# Editing a nanobody against a DUF2007 protein

The starting design was a 113-residue nanobody modelled against a helical face and an adjoining strand of a DUF2007 domain-containing protein from Thermithiobacillus.

Target sequence: MRKIYQAANLFEAQILRDRLEAAHLRAEVFNAHAHSAAGALPVTEIYPEVWILEDNDWDLALRVLGEYQAELQAGNQCERRCQKCGEMVPGNFASCWNCGTELAEDC

Starting nanobody: QVQLQESGGGLVQAGGSLRLSCAASGNTSGTYLMGWYRQAPGKEREFVAAILINGNTNYADSVKGRFTISRDNAKNTVYLQMNSLKPEDTAVYYCASYVGNYWGQGTQVTVSS

Modelled complex:
Amino acid sequence: MRKIYQAANLFEAQILRDRLEAAHLRAEVFNAHAHSAAGALPVTEIYPEVWILEDNDWDLALRVLGEYQAELQAGNQCERRCQKCGEMVPGNFASCWNCGTELAEDC
Amino acid sequence: QVQLQESGGGLVQAGGSLRLSCAASGNTSGTYLMGWYRQAPGKEREFVAAILINGNTNYADSVKGRFTISRDNAKNTVYLQMNSLKPEDTAVYYCASYVGNYWGQGTQVTVSS
């Protein structure tokens, strides 16, 4: 098995793992608290890692990672105006963070 | 659409170094994850290295410590610095974009003993 990504936090790691599993690629999230029973590693420096369990899945896993990154970047490249309250909302939200209205415009 | 143009291949003696370049043009999403593959005659294409737009990198075990992938986001260009070259590194090296599955035409690297 092989590490494909070091995530900034557990939520990011879990999202990527779920994307990989949805594409039928076996993946696991590892972090230092899984090691704490046997060792003395400081928990304040834990970075979650996403690992691909089958080496033959590597090329497809990189494609999934690339597509995931493209989705994150597209969502950060635009803002949408809420039609109800007028608040500018980042394009990766489906609902206005100020009033909860479902946004009608696409980015 | 993204277009990929490799350069920097050539003939080098064992122990030498080469730097490959891959210039990307077109759709900016095509540069979010880029990498290098290689294919020697009679063998299957194999992964060499990949780099994300945020700088995160991956290497094949066979090249770790000898090859370095890097990128210049201002030029949309990815580089492969290949040090301590061995005859078994002889191959056509292909640049790849993982978003949209685009490939360059390849550049020949030949390492003589």

Residues are numbered sequentially along each chain, not by an antibody scheme. The binder's Tyr32 and Leu33 in CDR1, Tyr98, Val99 and Asn101 in CDR3, and framework residues Tyr37 and Phe47 covered the target's helical face from Trp58 to Gln73. In CDR2, Leu52 bridged helix and strand, while Asn56 and Asn58 lay along the target's strand from Lys3 to Tyr5.

All structures and binding outcomes here were predicted, and none was tested by experiment. Each step edited the current lead, the best design up to that point.

## Step 1: N58I

The binder's Asn58 hydrogen-bonded to the backbone of target Lys3 and Ile4 and rested against target Trp58. With isoleucine there, predicted binding was essentially unchanged, and the edit was not kept.

Ile58 touched target Ile4 and Trp58 without those hydrogen bonds, and binder residues 32, 52 and 56 lost contacts. Nonpolar packing may have offset the losses.

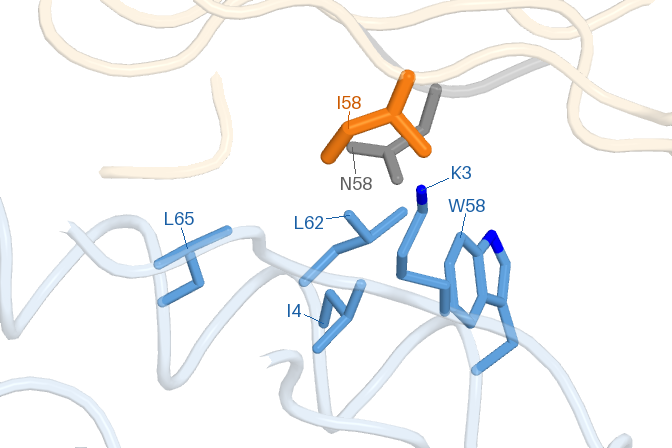
N58I, with the old side chain gray, the new one orange, and target residues including Lys3, Ile4 and Trp58 blue. Each close-up shows one of several predicted models, with close polar atoms joined by dashes; the discussion ignores those that don't recur across predictions.

## Step 2: L52W and N58W

Tryptophan replaced both the binder's strand-binding Asn58 and its Leu52, which lay against target Tyr5, Leu65 and Gln69. The pair was predicted to be damaging.

The variant could not be placed reliably on the target. Two large rings may have crowded the junction of strand and helix, though neither was tested alone.

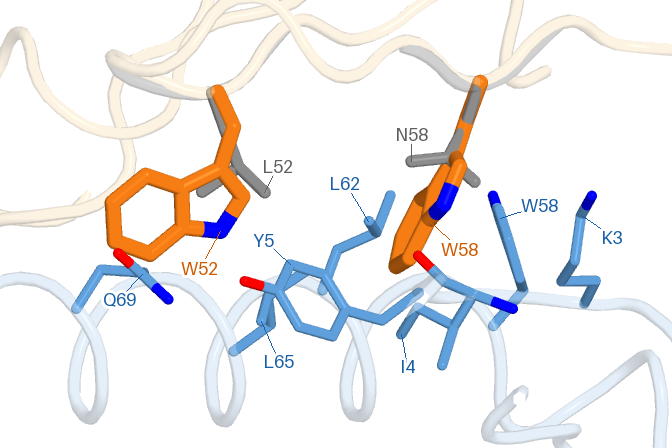
L52W and N58W laid onto the earlier pose, near target Ile4, Tyr5, Trp58 and Leu65.

## Step 3: Y32D and L33M

In CDR1, Tyr32 touched target Ala70 and Gln73 and hydrogen-bonded to Gln77, while Leu33 covered target Leu62, Leu65 and Gly66. Changing them to aspartate and methionine reduced predicted binding.

No dependable binding geometry emerged. Burying a charge near target Ala70 could have been costly, as could exchanging leucine for a more flexible chain.

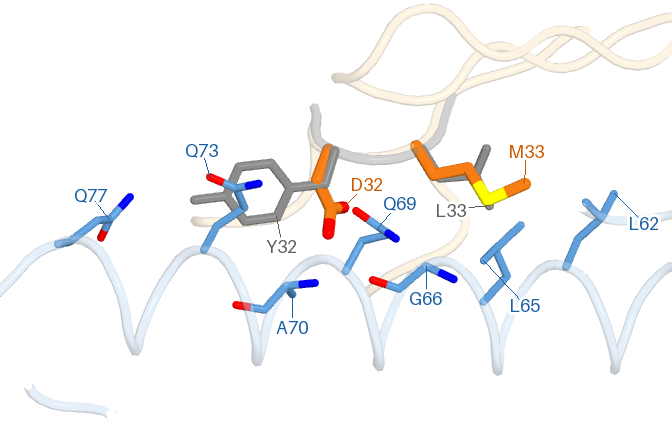
Y32D and L33M on the earlier pose, with target Leu62, Leu65, Ala70 and Gln73.

## Step 4: L33V and N54W

Valine shortened the binder's helix-facing Leu33, and tryptophan replaced Asn54, which only grazed target Tyr5. The modelled interaction got weaker.

The variant's position was uncertain. Valine may have fallen short of target Leu62 and Leu65, or the tryptophan may have disturbed CDR2.

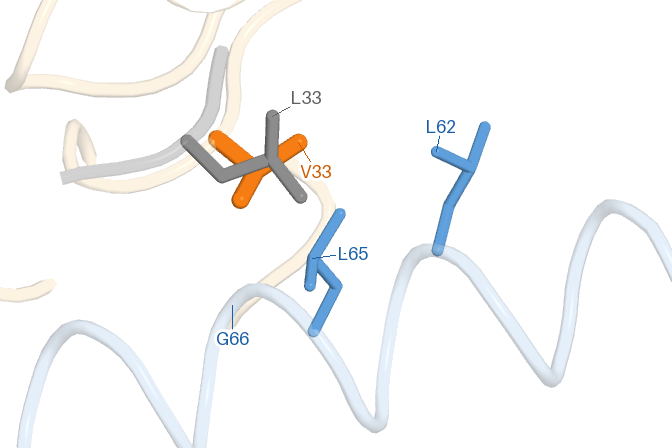
L33V beside target Leu62, Leu65 and Gly66.

## Step 5: Y98S

The binder's Tyr98 lay across target Leu62 and Arg63. Substituting serine was expected to reduce affinity.

Although no trustworthy complex was obtained, this single edit suggested that the ring mattered. Serine keeps a hydroxyl but offers little surface to a leucine or to an arginine's hydrocarbon stem.

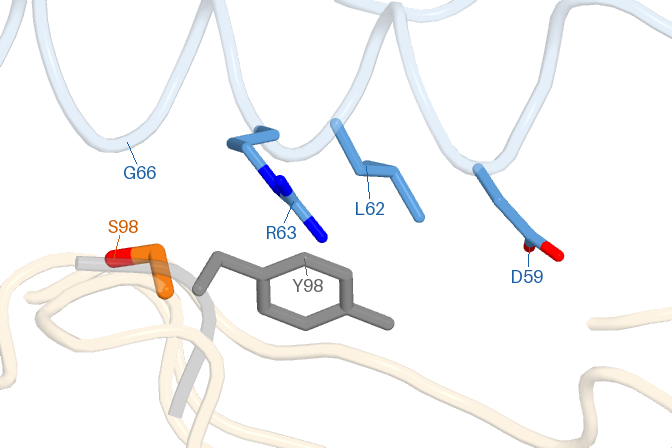
Y98S overlaid on the earlier pose, near target Asp59, Leu62, Arg63 and Gly66.

## Step 6: A50H and N101Y

The binder's Ala50, in marginal contact with target Leu62, became histidine, and Asn101, hydrogen-bonded to target Arg63, became tyrosine. Predicted binding was reduced, leaving the starting design as the current lead.

The new contacts could not be assigned with confidence. Both edits added bulk, so crowding at either site was a possible cause.

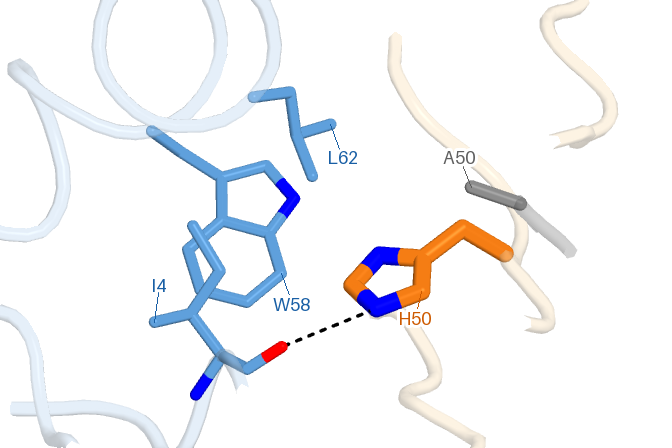
A50H beside target Ile4, Trp58 and Leu62.

## Step 7: N56Y and Y98F

Tyrosine replaced the binder's Asn56, which touched target Tyr5, and Tyr98, over target Leu62 and Arg63, lost its hydroxyl. Predicted binding improved, and both edits entered the current lead.

Tyr56 reached target Gln6 as well as Tyr5, Phe98 stayed on target Leu62, and binder Ile53 gained contact with target Gln73. Broader coverage of the strand was a plausible reason, but the two edits were not separated.

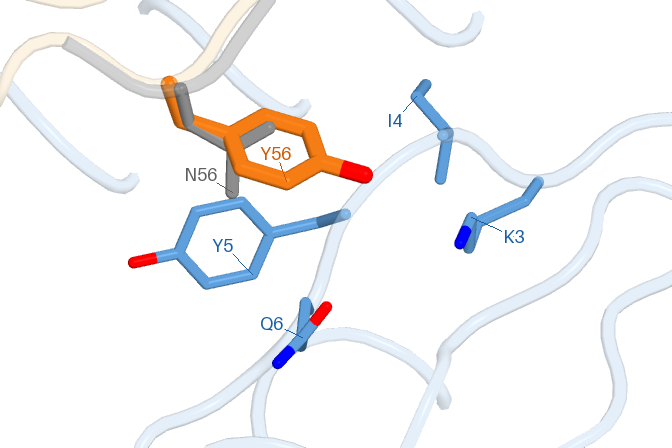
N56Y along target Lys3, Ile4, Tyr5 and Gln6.

## Step 8: Y32Q and F98E

Two binder rings gave way to polar chains: Tyr32, which met target Ala70, Gln73 and Gln77, and Phe98, which sat on target Leu62. The modelled interaction became much weaker.

No reliable arrangement of the partners was found. Glutamate is a poor partner for leucine, and the result fitted the loss of the ring in Y98S, although Y32Q may have contributed.

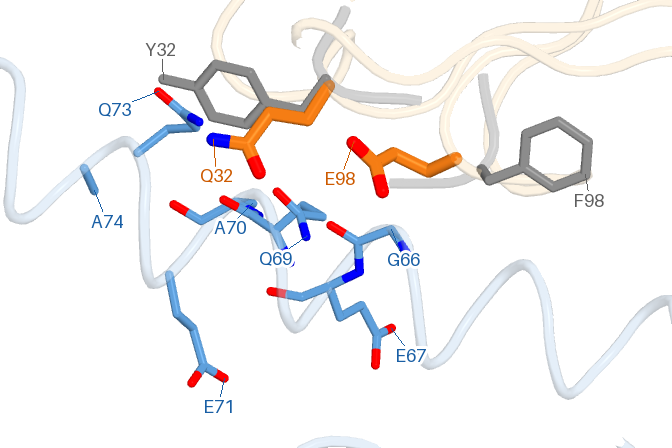
Y32Q and F98E laid onto the earlier pose, with target Gly66, Glu67, Ala70 and Gln73.

## Step 9: L33Y and N101H

The binder's Leu33, on target Leu62, Leu65 and Gly66, became tyrosine, while Asn101, then resting against target Arg63, became histidine. Together they were expected to reduce affinity.

Tyr33 kept the same neighbours, and His101 both touched and hydrogen-bonded to target Arg63. The contacts therefore did not explain the decline.

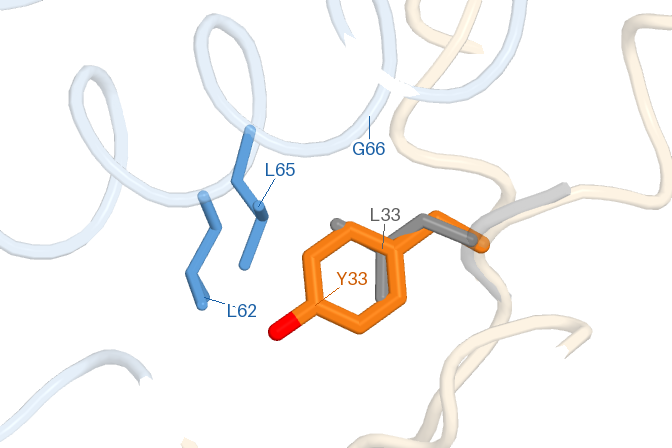
L33Y facing target Leu62, Leu65 and Gly66.

## Step 10: Y56W

The binder's Tyr56, lying along target Tyr5 and Gln6, was enlarged to tryptophan. This was predicted to be highly damaging.

Trp56 hydrogen-bonded to the backbone of target Ile4 and touched Tyr5 and Leu65, but left Gln6. Binder Leu52 lost target Leu65, and binder Asn54 lost a hydrogen bond to target Tyr5. The larger ring apparently made its contacts at its neighbours' expense.

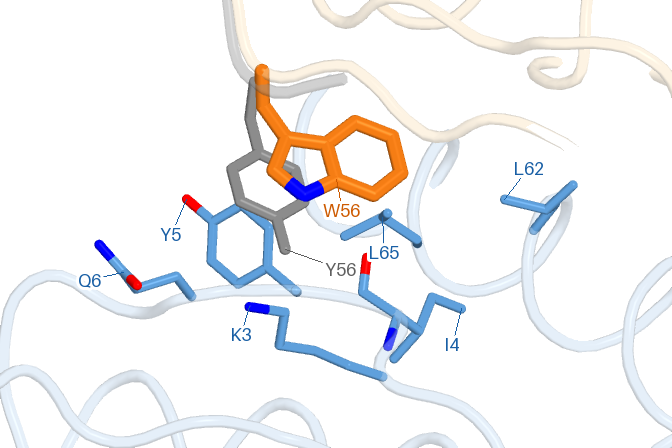
Y56W among target Ile4, Tyr5, Gln6 and Leu65.

## Step 11: N27K and L52I

Lysine replaced the binder's Asn27, which had no consistent target contact, and isoleucine replaced Leu52, between target Tyr5, Leu65 and Gln69. The combination was expected to enhance affinity, and both edits were carried forward.

Ile52 had the same partners, and Lys27 still had no steady one, so the contacts offered no clear explanation. Isoleucine's branching may have fitted better, but an indirect effect of lysine remained possible.

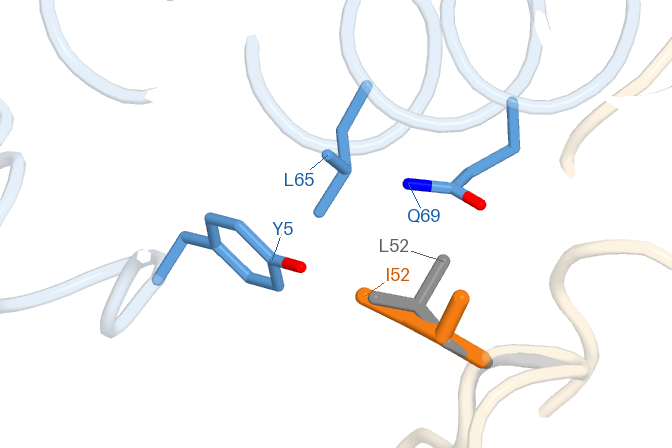
L52I between target Tyr5, Leu65 and Gln69.

## Step 12: I52L and Y56L

The binder's Ile52 reverted to leucine at the junction of strand and helix. Leucine also replaced Tyr56, which touched target Tyr5 and Gln6 and now hydrogen-bonded to the Gln6 backbone. Predicted binding fell sharply.

Both leucines kept their positions' packing partners, but the backbone bond disappeared. Binder Ile53 also lost target Gln73, and Asn54 its bond to target Tyr5. Tyr56 probably helped seat the loop, though the reversion could have shared the blame.

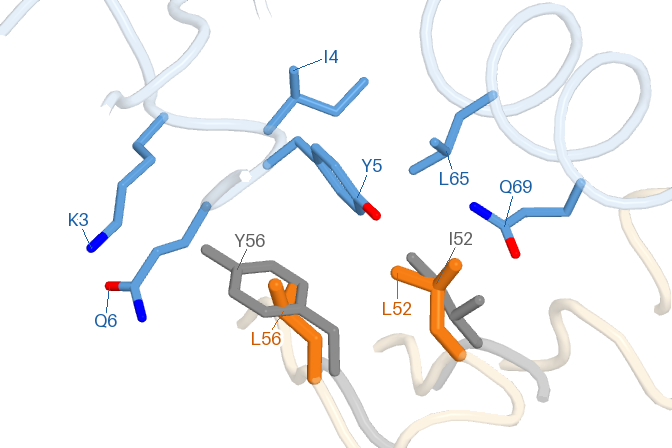
I52L and Y56L with target Tyr5, Gln6, Leu65 and Gln69.

## Step 13: Y32I

In the current lead, the binder's Tyr32 rested on target Gln69, Ala70 and Gln73, without its earlier bond to Gln77. Isoleucine here was predicted to be advantageous and was retained.

Ile32 met the same residues, so new partners did not account for the gain. A compact nonpolar chain may have fitted more easily over the small target Ala70.

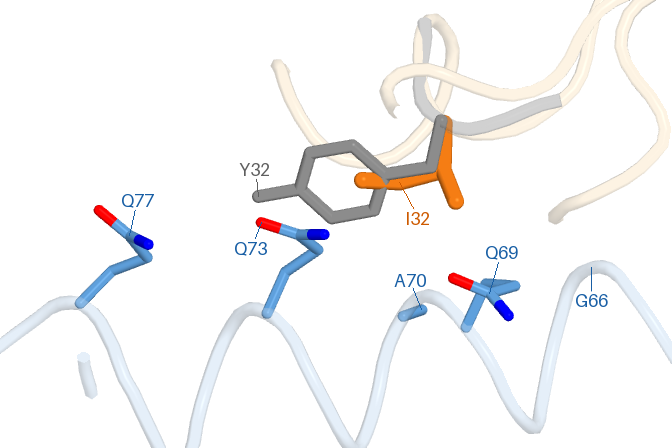
Y32I near target Gln69, Ala70, Gln73 and Gln77.

## Step 14: N58Y

Tyrosine replaced the binder's Asn58, still bonded to the backbone of target Lys3 and Ile4 beside Trp58. The modelled interaction weakened greatly.

Tyr58 kept a bond to target Ile4 and touched Ile4, Trp58 and Leu62, but lost Lys3. The backbones of binder Tyr59 and Gly100 gained bonds to target Arg2 and Glu67, respectively, while binder Ile52, Ile53 and Asn54 each lost an interaction. Since isoleucine had been tolerated without either original bond, the likelier problem was a ring shifting CDR2.

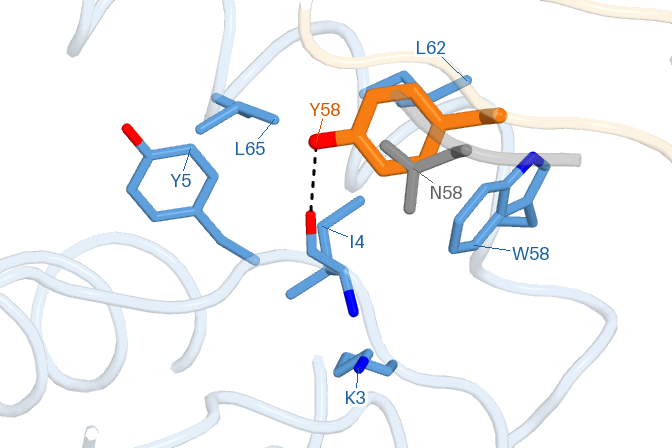
N58Y beside target Lys3, Ile4, Trp58 and Leu62.

## Step 15: I32V

The binder's Ile32, over target Gln69, Ala70 and Gln73, was trimmed to valine. The edit was predicted to be tolerated, with no clear gain, so isoleucine stayed.

Val32 preserved the same contacts, suggesting that a short branched chain was enough for this patch.

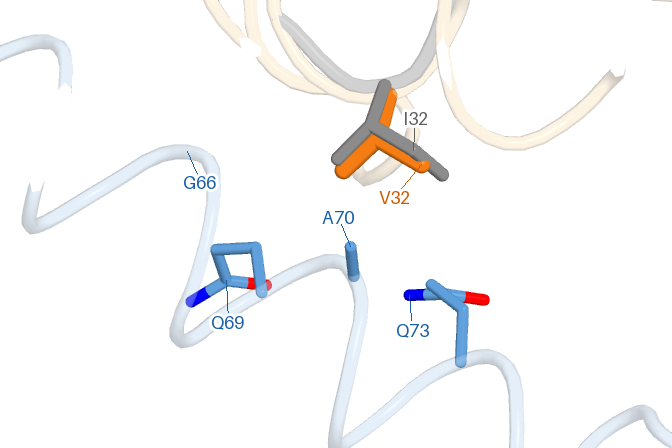
I32V against target Gly66, Gln69, Ala70 and Gln73.

## Step 16: Y56N and N58H

The binder's Tyr56, on target Tyr5 and Gln6, returned to asparagine, and Asn58, bonded to target Lys3 and Ile4, became histidine. Expected affinity dropped steeply.

Asn56 made no lasting contact, while His58 bonded to the backbone of target Ile4 and touched Ile4 and Trp58. Binder Gly100 gained a backbone bond to target Glu67, but Ile53 and Asn54 lost their interactions. The resemblance to N58Y suggested a similar shift, perhaps compounded by removing Tyr56.

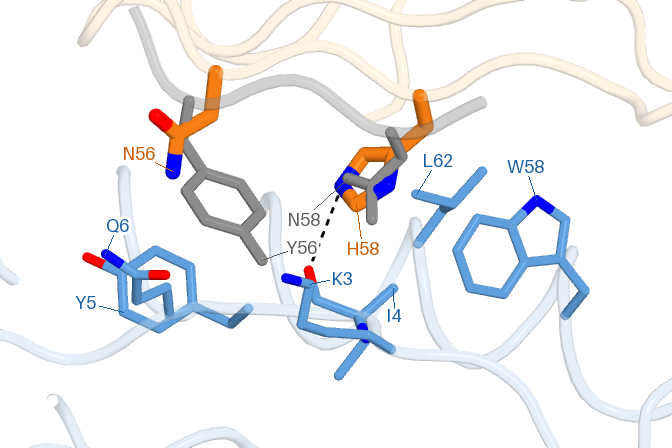
Y56N and N58H along target Lys3, Ile4, Tyr5, Gln6 and Trp58.

## Step 17: I52V and F98W

Valine shortened the binder's Ile52, which met target Tyr5, Leu65 and Gln69, and tryptophan enlarged Phe98, then on target Leu62 and Arg63. Predicted binding was about the same, and neither edit was adopted.

Val52 retained only target Gln69, binder Tyr56 lost its backbone bond to target Gln6, and Trp98 kept its position's partners. Either both edits were mild, or the larger ring compensated for looser CDR2 packing.

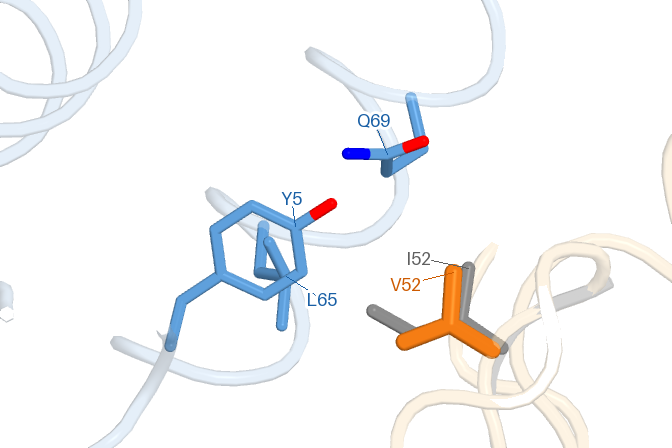
I52V near target Tyr5, Leu65 and Gln69.

## Step 18: G100T

The binder's Gly100 only brushed target Glu67. Replacing it with threonine was predicted to be strongly damaging.

Thr100 found no stable partner, and binder Phe98 and Asn101 both lost hold of target Arg63. Glycine permits backbone shapes that threonine resists, so the edit probably distorted CDR3.

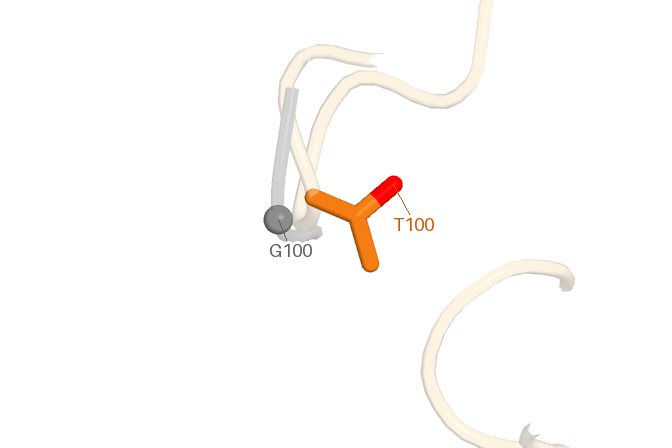
G100T, with no target residue close enough to be drawn.

## The final design and what the target wants

The best design came from step 13 and carried N27K, Y32I, L52I, N56Y and Y98F. Its interface was modelled with confidence, and its predicted binding was greatly improved over the start.

Final nanobody: QVQLQESGGGLVQAGGSLRLSCAASGKTSGTILMGWYRQAPGKEREFVAAIIINGYTNYADSVKGRFTISRDNAKNTVYLQMNSLKPEDTAVYYCASFVGNYWGQGTQVTVSS

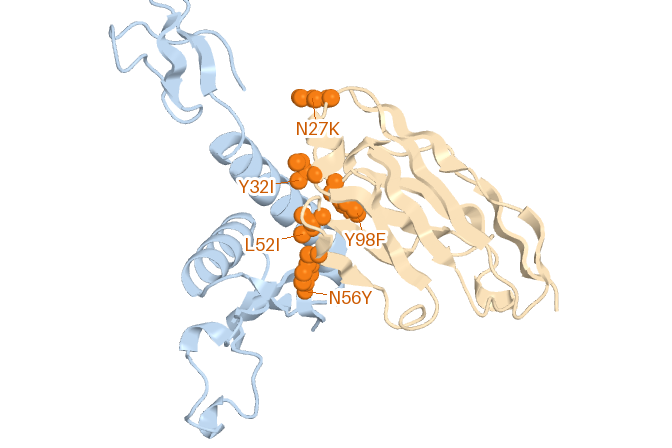
The final complex, with the target pale blue, the binder pale orange, and side chains that differ from the start as orange spheres.

Along the target helix, the predictions favored nonpolar cover: isoleucine or valine at binder position 32 over target Ala70, and an aromatic ring at 98 over target Leu62 and Arg63. Binder Leu33 stayed, although its replacements were tested only in pairs. The binder's Phe47 and Val99 added packing, while Tyr37 and Asn101 hydrogen-bonded to target Asp59 and Arg63, respectively.

Toward the strand, the favored design had binder Ile52 bridging to the helix, Asn54 bonded to target Tyr5, and Tyr56 along target Tyr5 and Gln6. At binder position 58, asparagine paired with the target backbone, and isoleucine was tolerated.

The predictions argued against rings at binder position 58, tryptophan at 56, small polar or acidic residues at 98, and threonine in place of Gly100. A new contact was of little predicted value when the rest of its loop lost its fit.